User: Which surface of the target does this nanobody cover? The target is a MobA-like NTP transferase domain-containing protein from the Patescibacteria group.

Target: MNLASFPRIGVVILAAGKGTRMQSAIPKVMHELGGKPLIDHLVSHVEAAHVCEKPVVVVAADSNAVQEYLGERVVYVVQEHQRGTGDAVRVTESALRGAADHVVVLYGDMPFLSAESIRKLTDTHTQERNTLTFMTATTPDFDDWRSVFYAFGRVVRGASQNVKRVVELKDATETEKTIREVCTCYFCFDAEWLWSHLRLLSNSNAQGEYYLVDLVQMAIDEGERVGTVDVPLQEAVGINSKQDFDAVFHSLEVHYED

Starting nanobody: QVQLVESGGGLVQPGGSLRLSCAASGFIFKAYGMNWVRQPPGKGLEWVSGIYWDNPFATYADSVEGRFTIIRDNDKKMVYLQMTSLKTEDTAVYYCARELLYYRGGEFESEWVEGQGTQVTVSS

Here is the predicted structure of the unmutated complex.
């Protein structure tokens, strides 16, 4: 068996966000769900997925709370300035380029993402030989706790079910707004394609930020293979505010079979 | 077209109460965060309170928590701010604001649309 034929997978967890909408002095990812920080839930699922030895966690320069908690479970890279998700991934290049063939990008405020879905993402990416693979989720409606998904980009597919674009809500036509398949922004990339194309991202947008999701349209426009994996809707929930947390937690309890 | 029309401001004594109202139209109301922000004299905007769904999911700035209550009525497309125990430092123009959320990974991003504002003056 040639071990060089197995892709080496790097997992990047973005954890440098200030959590402004959580209205708290501690990092967003350190808020607790069921007695554990959000980031611990995600790191535990990455460990259970067995796709990498240690994830790389991107942390903010102004807090050591994540490092003090996680210790040696992960590798740390500091994002000096929060200039967007593309910038957060770019700062991991020195740790991962040449060491990983595929790069998975996850968010530390995603406590519900399962080990199974992480494996499905990496397996699909490898088996289909995609340049980029991303997770999608399909909501039955935008009511109740699911209203949070209205803000998500819509996956527009062609007749052969290929992804044609991911359209943001503010740019969507009335027909596109009815699309229930949304982009979760969890990615697996071919590593060398990623490093070369991160340099091409623009921050010419209202926020002045470099967005990782802009790589999707770039890959499509270049004729690259772009794949998707569908994940359970509840796994696509990111905790962005205290309101989001309470609503999602309550709704999940109501949906339990007794 | 998005419209946010505030009302209910006025002059009130310290310790008094006011209820601000905001009538919203021109967008899918329940899909957006609704907020109150204020501009005290000679200062920039500061966030007061926000609510994304029904009332148990309201949040407040530390300076108003326990004194102000935000209320959202999705059927009537109304947002209210019930203010009690008012202080002179609460004097400001109060704006109803709609937060357009969109998600590009990591954190929700926002664009804000504000109404015309309503003046609250707390003075003896």
């Amino acid at each position: 068996m040639n071990l060089a034929s197995f892709p080496r997978i790097g997992v990047v967890i973005l954890a440098a966000g200030k959590g402004t909408r959580m209205q708290s002095a501690i990092p967003k990812v350190m808020h607790e769900l069921g007695g554990k920080p959000l980031i611990d839930h995600l790191v535990s699922h990455v460990e259970a997925a067995h796709v990498c030895e240690k994830p790389v966690v991107v942390v903010a320069a102004d807090s050591n709370a994540v490092q003090e908690y996680l210790g040696e479970r992960v590798v740390y890279v500091v994002q000096e300035h929060q200039r967007g998700t593309g910038d957060a991934v770019r700062v991991t290049e020195s740790a991962l380029r040449g060491a990983a063939d595929h790069v998975v990008v996850l968010y530390g405020d995603m406590p519900f993402l399962s080990a199974e879905s992480i494996r499905k993402l990496t397996d699909t990416h490898t088996q289909e030989r995609n340049t980029l693979t991303f997770m999608t989720a399909t909501t039955p409606d935008f009511d109740d706790w699911r209203s949070v998904f209205y803000a998500f980009g819509r996956v527009v597919r062609g007749a052969s079910q290929n992804v044609k674009r991911v359209v943001e809500l503010k740019d969507a036509t009335e027909t596109e707004k009815t699309i229930r398949e949304v982009c979760t922004c969890y990615f697996c990339f071919d590593a060398e394609w990623l490093w070369s194309h991160l340099r091409l991202l623009s921050n010419s947008n209202a926020q002045g930020e470099y967005y990782l999701v802009d790589l999707v349209q770039m890959a499509i426009d270049e004729g690259e293979r772009v794949g998707t994996v569908d994940v359970p809707l509840q796994e696509a929930v990111g905790i962005n505010s205290k309101q989001d947390f309470d609503a999602v937690f309550h709704s999940l309890e109501v949906h339990y079979e007794d | 077209q998005v419209q946010l029309v505030e009302s209910g401001g006025g002059l009130v004594q310290p310790g008094g109460s006011l209820r601000l109202s905001c009538a919203a139209s021109g967008f899918i109301f329940k899909a957006y965060g609704m907020n109150w922000v204020r501009q005290p004299p000679g200062k920039g905007l500061e966030w007061v309170s926000g609510i994304y769904w029904d009332n148990p999911f309201a949040t407040y700035a530390d300076s108003v928590e326990g004194r102000f209550t935000i209320i959202r009525d999705n059927d009537k497309k109304m947002v209210y701010l019930q203010m009690t125990s008012l202080k002179t430092e609460d004097t400001a123009v109060y704006y109803c604001a709609r937060e357009l959320l969109y998600y590009r990974g990591g954190e929700f991003e926002s664009e804000w649309v504000e109404g015309q504002g309503t003046q609250v003056t707390v003075s003896s």

Advisor: It covers a surface made mostly of helices and loops, where the target's hydrophobic Y150, A151, F152 and L169 are joined by its charged R21, K28, D143, E168 and K170. Numbering runs sequentially along each chain, with no antibody scheme. Every structure and outcome here is computed, and none is measured.

User: Each trial is compared with the reference, the best design so far. Classify the effect of the binder substitution L101→Y on affinity: enhancing, neutral or detrimental?

Advisor: Detrimental, by prediction. L101, in CDR3, only grazes target R21, A151 and L169. The tyrosine variant cannot be placed reliably on the target, so its contacts are unknown, though the larger ring may lack room. The starting design stays the reference.

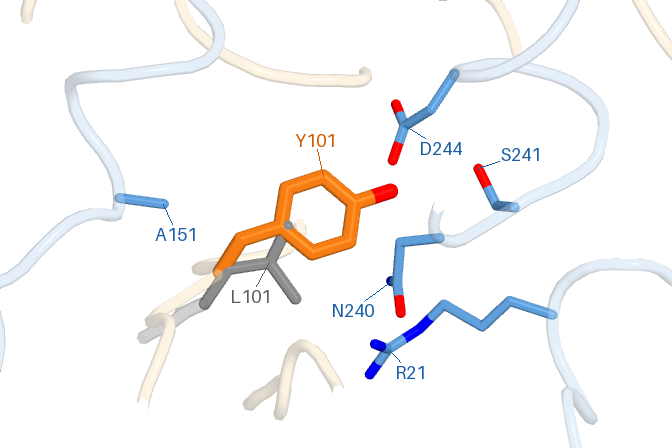
Binder L101→Y with target R21, A151 and N240, showing the old side chain in gray, the new in orange and target residues in blue. These views use one predicted model apiece and draw its polar contacts as dashes; only those that persist from model to model count as bonds in the text.

User: What happens to binding with Y52→M/Y103→L?

Advisor: Predicted binding gets weaker. Y52, in CDR2, hydrogen-bonds to target R21. Y103, in CDR3, lies against target F152 and C185 and makes a backbone-to-backbone hydrogen bond with A151. The variant's binding mode is uncertain, and neither substitution can be blamed alone. Both are dropped.

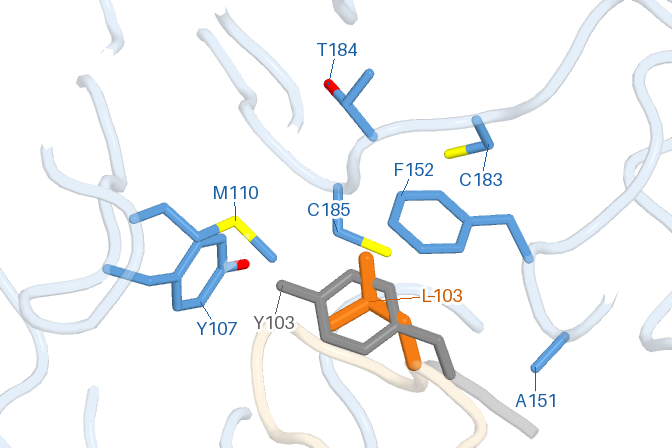
Binder Y103→L with target A151, F152 and C185.

User: Say what Y103→F/E109→T does to the interaction.

Advisor: It is expected to loosen it. Phenylalanine keeps the ring at 103 but lacks the hydroxyl. E109, also in CDR3, sits near the like charge of target E209 and rests on Y211, so threonine might relieve repulsion at the cost of packing. With no trustworthy structure and two changes at once, the cause stays open. The reference stands.

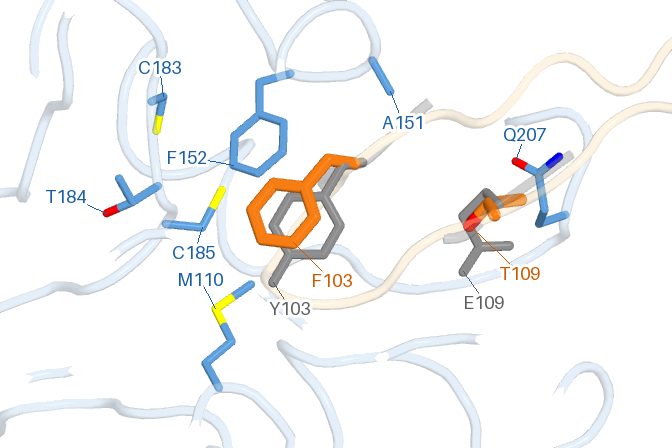
Binder Y103→F/E109→T with target F152, C185 and Q207.

User: Is Y52→G enhancing, neutral or detrimental?

Advisor: Neutral, as computed. Glycine gives up the hydrogen bond to target R21, and binder Y102 loses its own to target Q207. Meanwhile binder W53 shifts from target S147 to D144 and W145, and binder F57 reaches target H250. These gains may offset the losses, suggesting that the tyrosine is dispensable. The reference is unchanged.

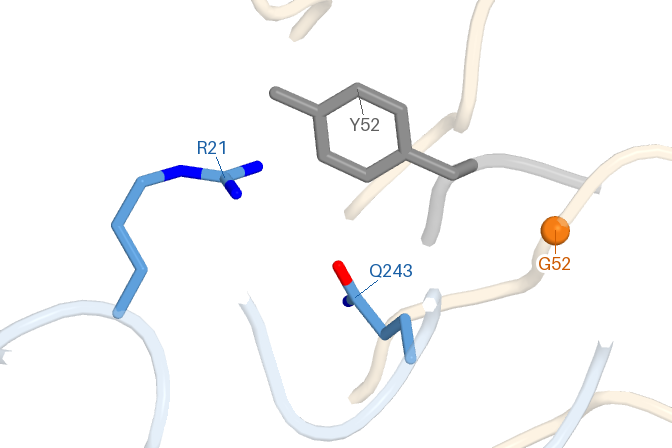
Binder Y52→G with target R21 and Q243.

User: What happens if we go with G105→L/F108→Y?

Advisor: Modelled binding gets far weaker. Both positions are in CDR3: G105 brushes target T85, Y107 and C185, while F108 nestles against target V148, A151, F152 and N240. No dependable arrangement emerges for the variant. Leucine could crowd a spot suited to glycine, but this trial alone cannot separate the substitutions. Neither is kept.

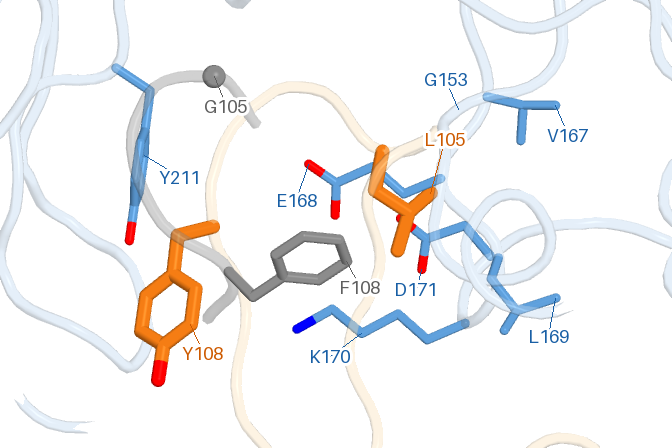
Binder G105→L/F108→Y, overlaid on the reference pose, with target E168, L169, K170 and Y211.

User: What does R104→S do to the interaction?

Advisor: It loosens the predicted interaction. In CDR3, R104 forms a salt bridge with target E168 and lies along Y211 and V213, despite the nearby positive charge of K170. The variant's placement is unresolved, but a short, neutral serine presumably replaces neither the charge pairing nor the packing. Arginine stays.

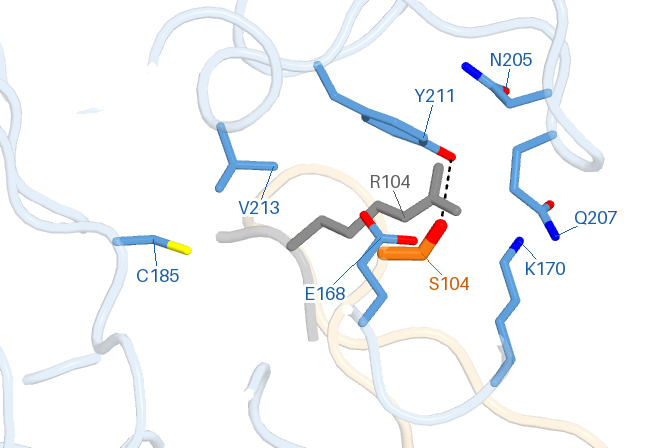
Binder R104→S with target E168, K170, Y211 and V213.

User: How would you classify the effect of Y52→L on affinity?

Advisor: Enhancing, in the prediction. The hydrogen bond to target R21 disappears and leucine makes no consistent contact in its place, so the contacts do not explain the gain. Since glycine is only neutral, removing tyrosine seems insufficient, and leucine may help shape the loop. This variant becomes the reference.

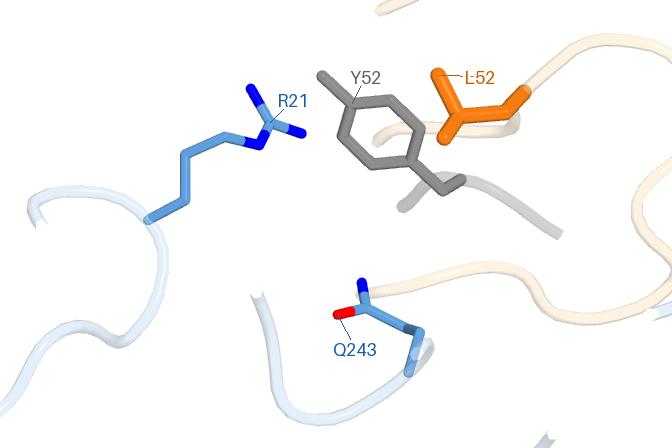
Binder Y52→L with target R21 and Q243.

User: How does binding respond to T59→H/G106→M?

Advisor: It is predicted to weaken. T59, at the edge of CDR2, touches and hydrogen-bonds to target Q243. G106, in CDR3, skims target K28, Y107, D109 and N240. Histidine might break that bond, or methionine might overfill the space, but the variant has no reliable geometry to distinguish these possibilities. Both are discarded.

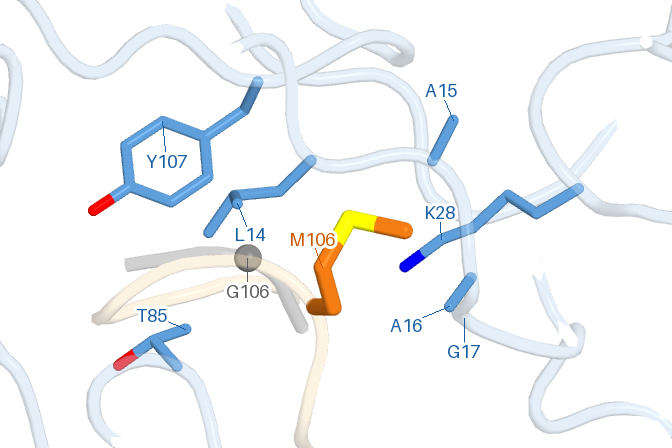
Binder G106→M with target G17, K28, T85 and Y107.

User: Say what Y103→E does to the interaction with the target.

Advisor: It greatly loosens the modelled interaction. In this reference, the ring of Y103 sits among target M110, F152 and C185. Where the variant would sit is unclear, but exchanging an aromatic ring for a charge in such nonpolar surroundings is probably costly, because glutamate would shed water without gaining a partner. Tyrosine stays.

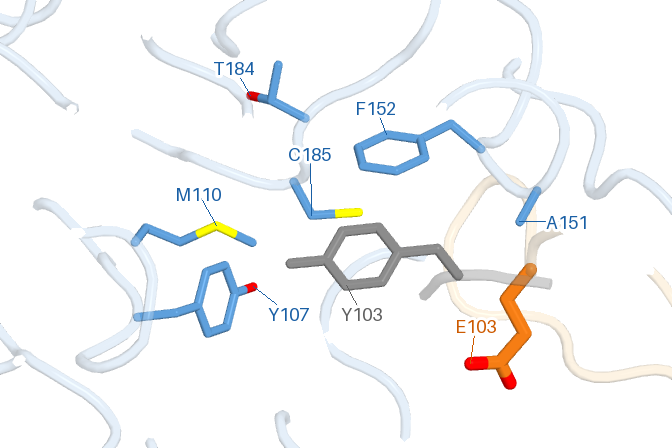
Binder Y103→E, overlaid on the reference pose, with target M110, F152 and C185.

User: Classify I28→P/A31→V: enhancing, neutral or detrimental?

Advisor: Enhancing for computed affinity. In CDR1, position 28 trades a faint contact with target E174 for a faint one with Y150. Valine at 31 meets target Y150 as alanine does, but offers the ring more nonpolar surface. Binder Y103 also gains packing against target A151. Credit goes to the pair for now, and both enter the reference.

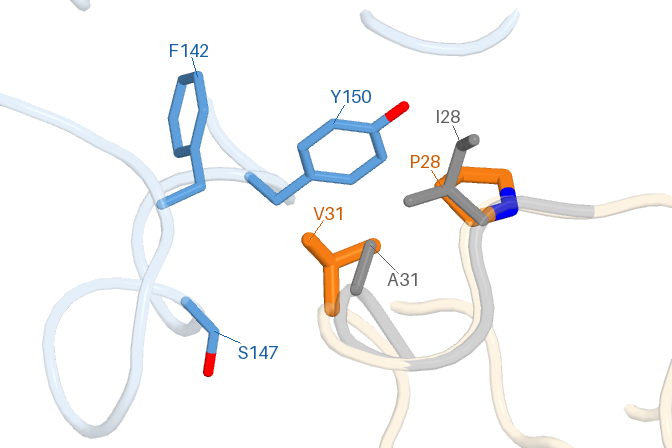
Binder I28→P/A31→V, with the old binder overlaid on the new pose, beside target F142, S147 and Y150.

User: What happens to binding with the reversal P28→I?

Advisor: Nothing really; predicted binding is roughly unchanged. Isoleucine lies more fully against target Y150 than proline does, without evident benefit. Because V31 is present in both, this points to A31→V as the likely source of the preceding gain. The reference keeps P28.

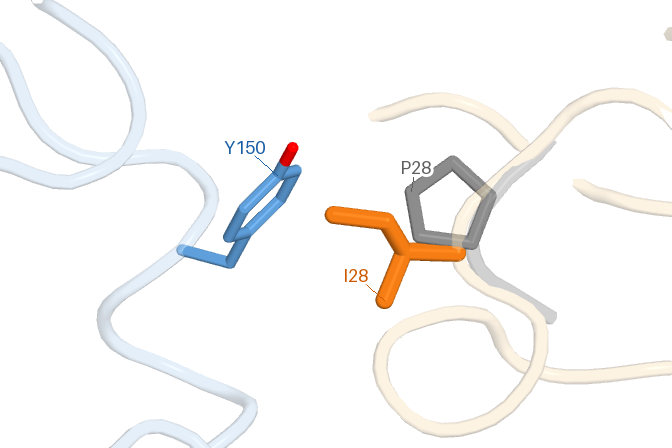
Binder P28→I with target Y150.

User: What does G33→I do to the interaction?

Advisor: It is predicted to tighten it. Glycine at this CDR1 position has no lasting contact, and isoleucine only just reaches target R21. Elsewhere, binder L100 gains packing against target Y150, while binder E109 loses its packing against target Y211. The benefit may be indirect, with the added bulk bracing CDR3. I33 joins the reference.

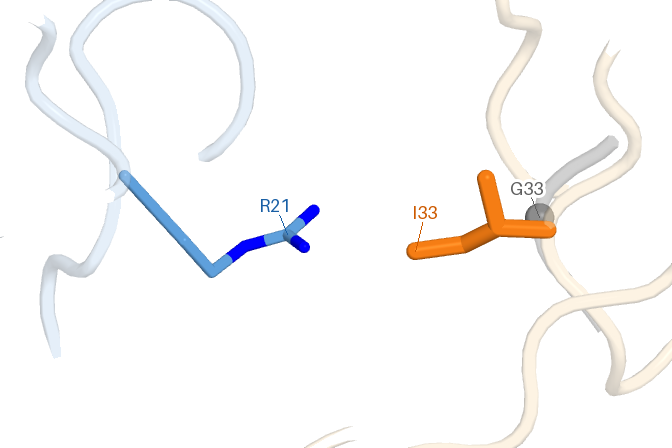
Binder G33→I with target R21.

User: Is V31→W enhancing, neutral or detrimental?

Advisor: Strongly detrimental, by prediction. Tryptophan keeps the contact with target Y150, adds one with F142 and hydrogen-bonds to that residue's backbone. Binder W53, Y102 and E109 also regain contacts with target S147, Q207 and Y211, respectively. However, binder L100 loses its packing with target Y150, and binder Y102 with target L169. The contacts do not readily explain so large a drop, though the bulky ring may push CDR3 out of its preferred seat. Valine stays.

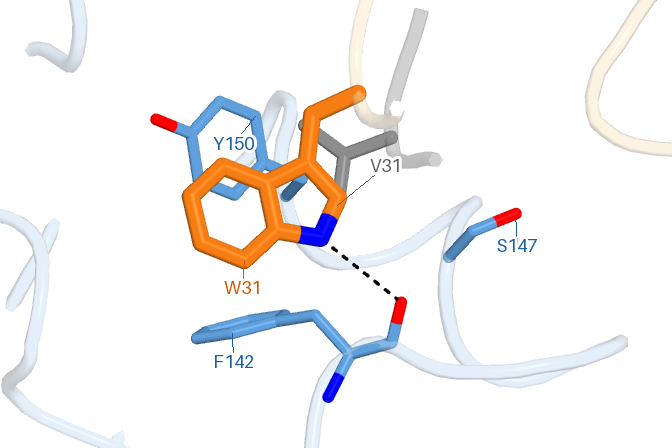
Binder V31→W with target F142, S147 and Y150.

User: What happens if we go with F108→Y alone?

Advisor: Expected binding stays about the same. Tyrosine still meets target A151 and N240 but no longer F152. Binder Y103 gains packing and a hydrogen bond to the backbone at target T184. Binder E107 loses its hydrogen bond to the backbone of target K18 and replaces binder E109 near the like charge of target E209. This tolerance suggests that G105→L drives the earlier pair's large loss, although the reference has since changed. F108 is retained.

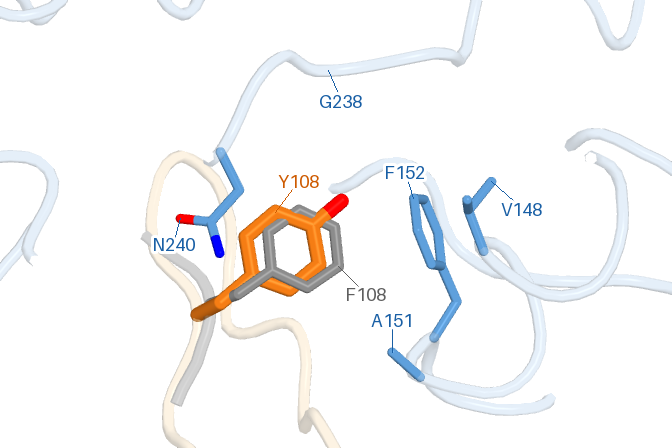
Binder F108→Y with target A151, F152 and N240.

User: Which design comes out best overall?

Advisor: The one carrying I28→P/A31→V/G33→I/Y52→L, which is predicted to bind far better than the start and has a confidently modelled interface.

Its sequence is: QVQLVESGGGLVQPGGSLRLSCAASGFPFKVYIMNWVRQPPGKGLEWVSGILWDNPFATYADSVEGRFTIIRDNDKKMVYLQMTSLKTEDTAVYYCARELLYYRGGEFESEWVEGQGTQVTVSS

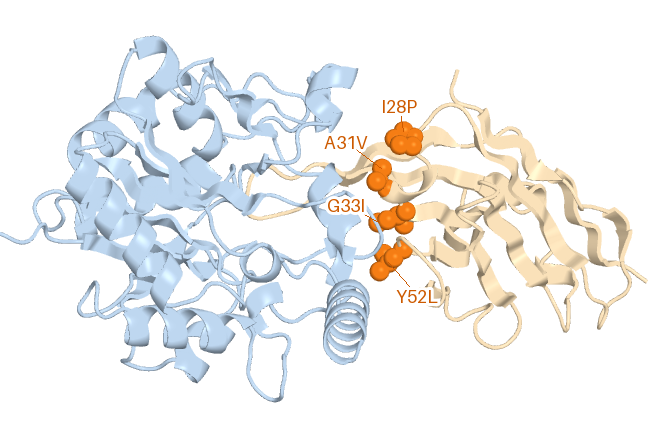
The whole final complex, with the target in pale blue, the binder in pale orange and the side chains that differ from the start as orange spheres.

User: What does this target want from a binder?

Advisor: The predictions favor an interface centred on CDR3, with tyrosine at 103 against target M110, F152 and C185, and a long, positive arginine at 104 paired with target E168. Position 108 accepts either phenylalanine or tyrosine beside target A151 and N240. In the final model, binder K30 and E99 form salt bridges with target D143 and R21, and binder W53 and F57 cover target A247, though no trial varies these positions.

Around that core, they favor medium-sized aliphatic side chains: valine at 31 against target Y150, isoleucine at 33, and leucine at 52, which meets target Q243 in the final model. Position 28 takes proline or isoleucine.

They disfavor glutamate at 103, serine at 104, tryptophan at 31 and tyrosine at 101. The glycines at 105 and 106 are probably best left small, although that evidence comes from paired substitutions.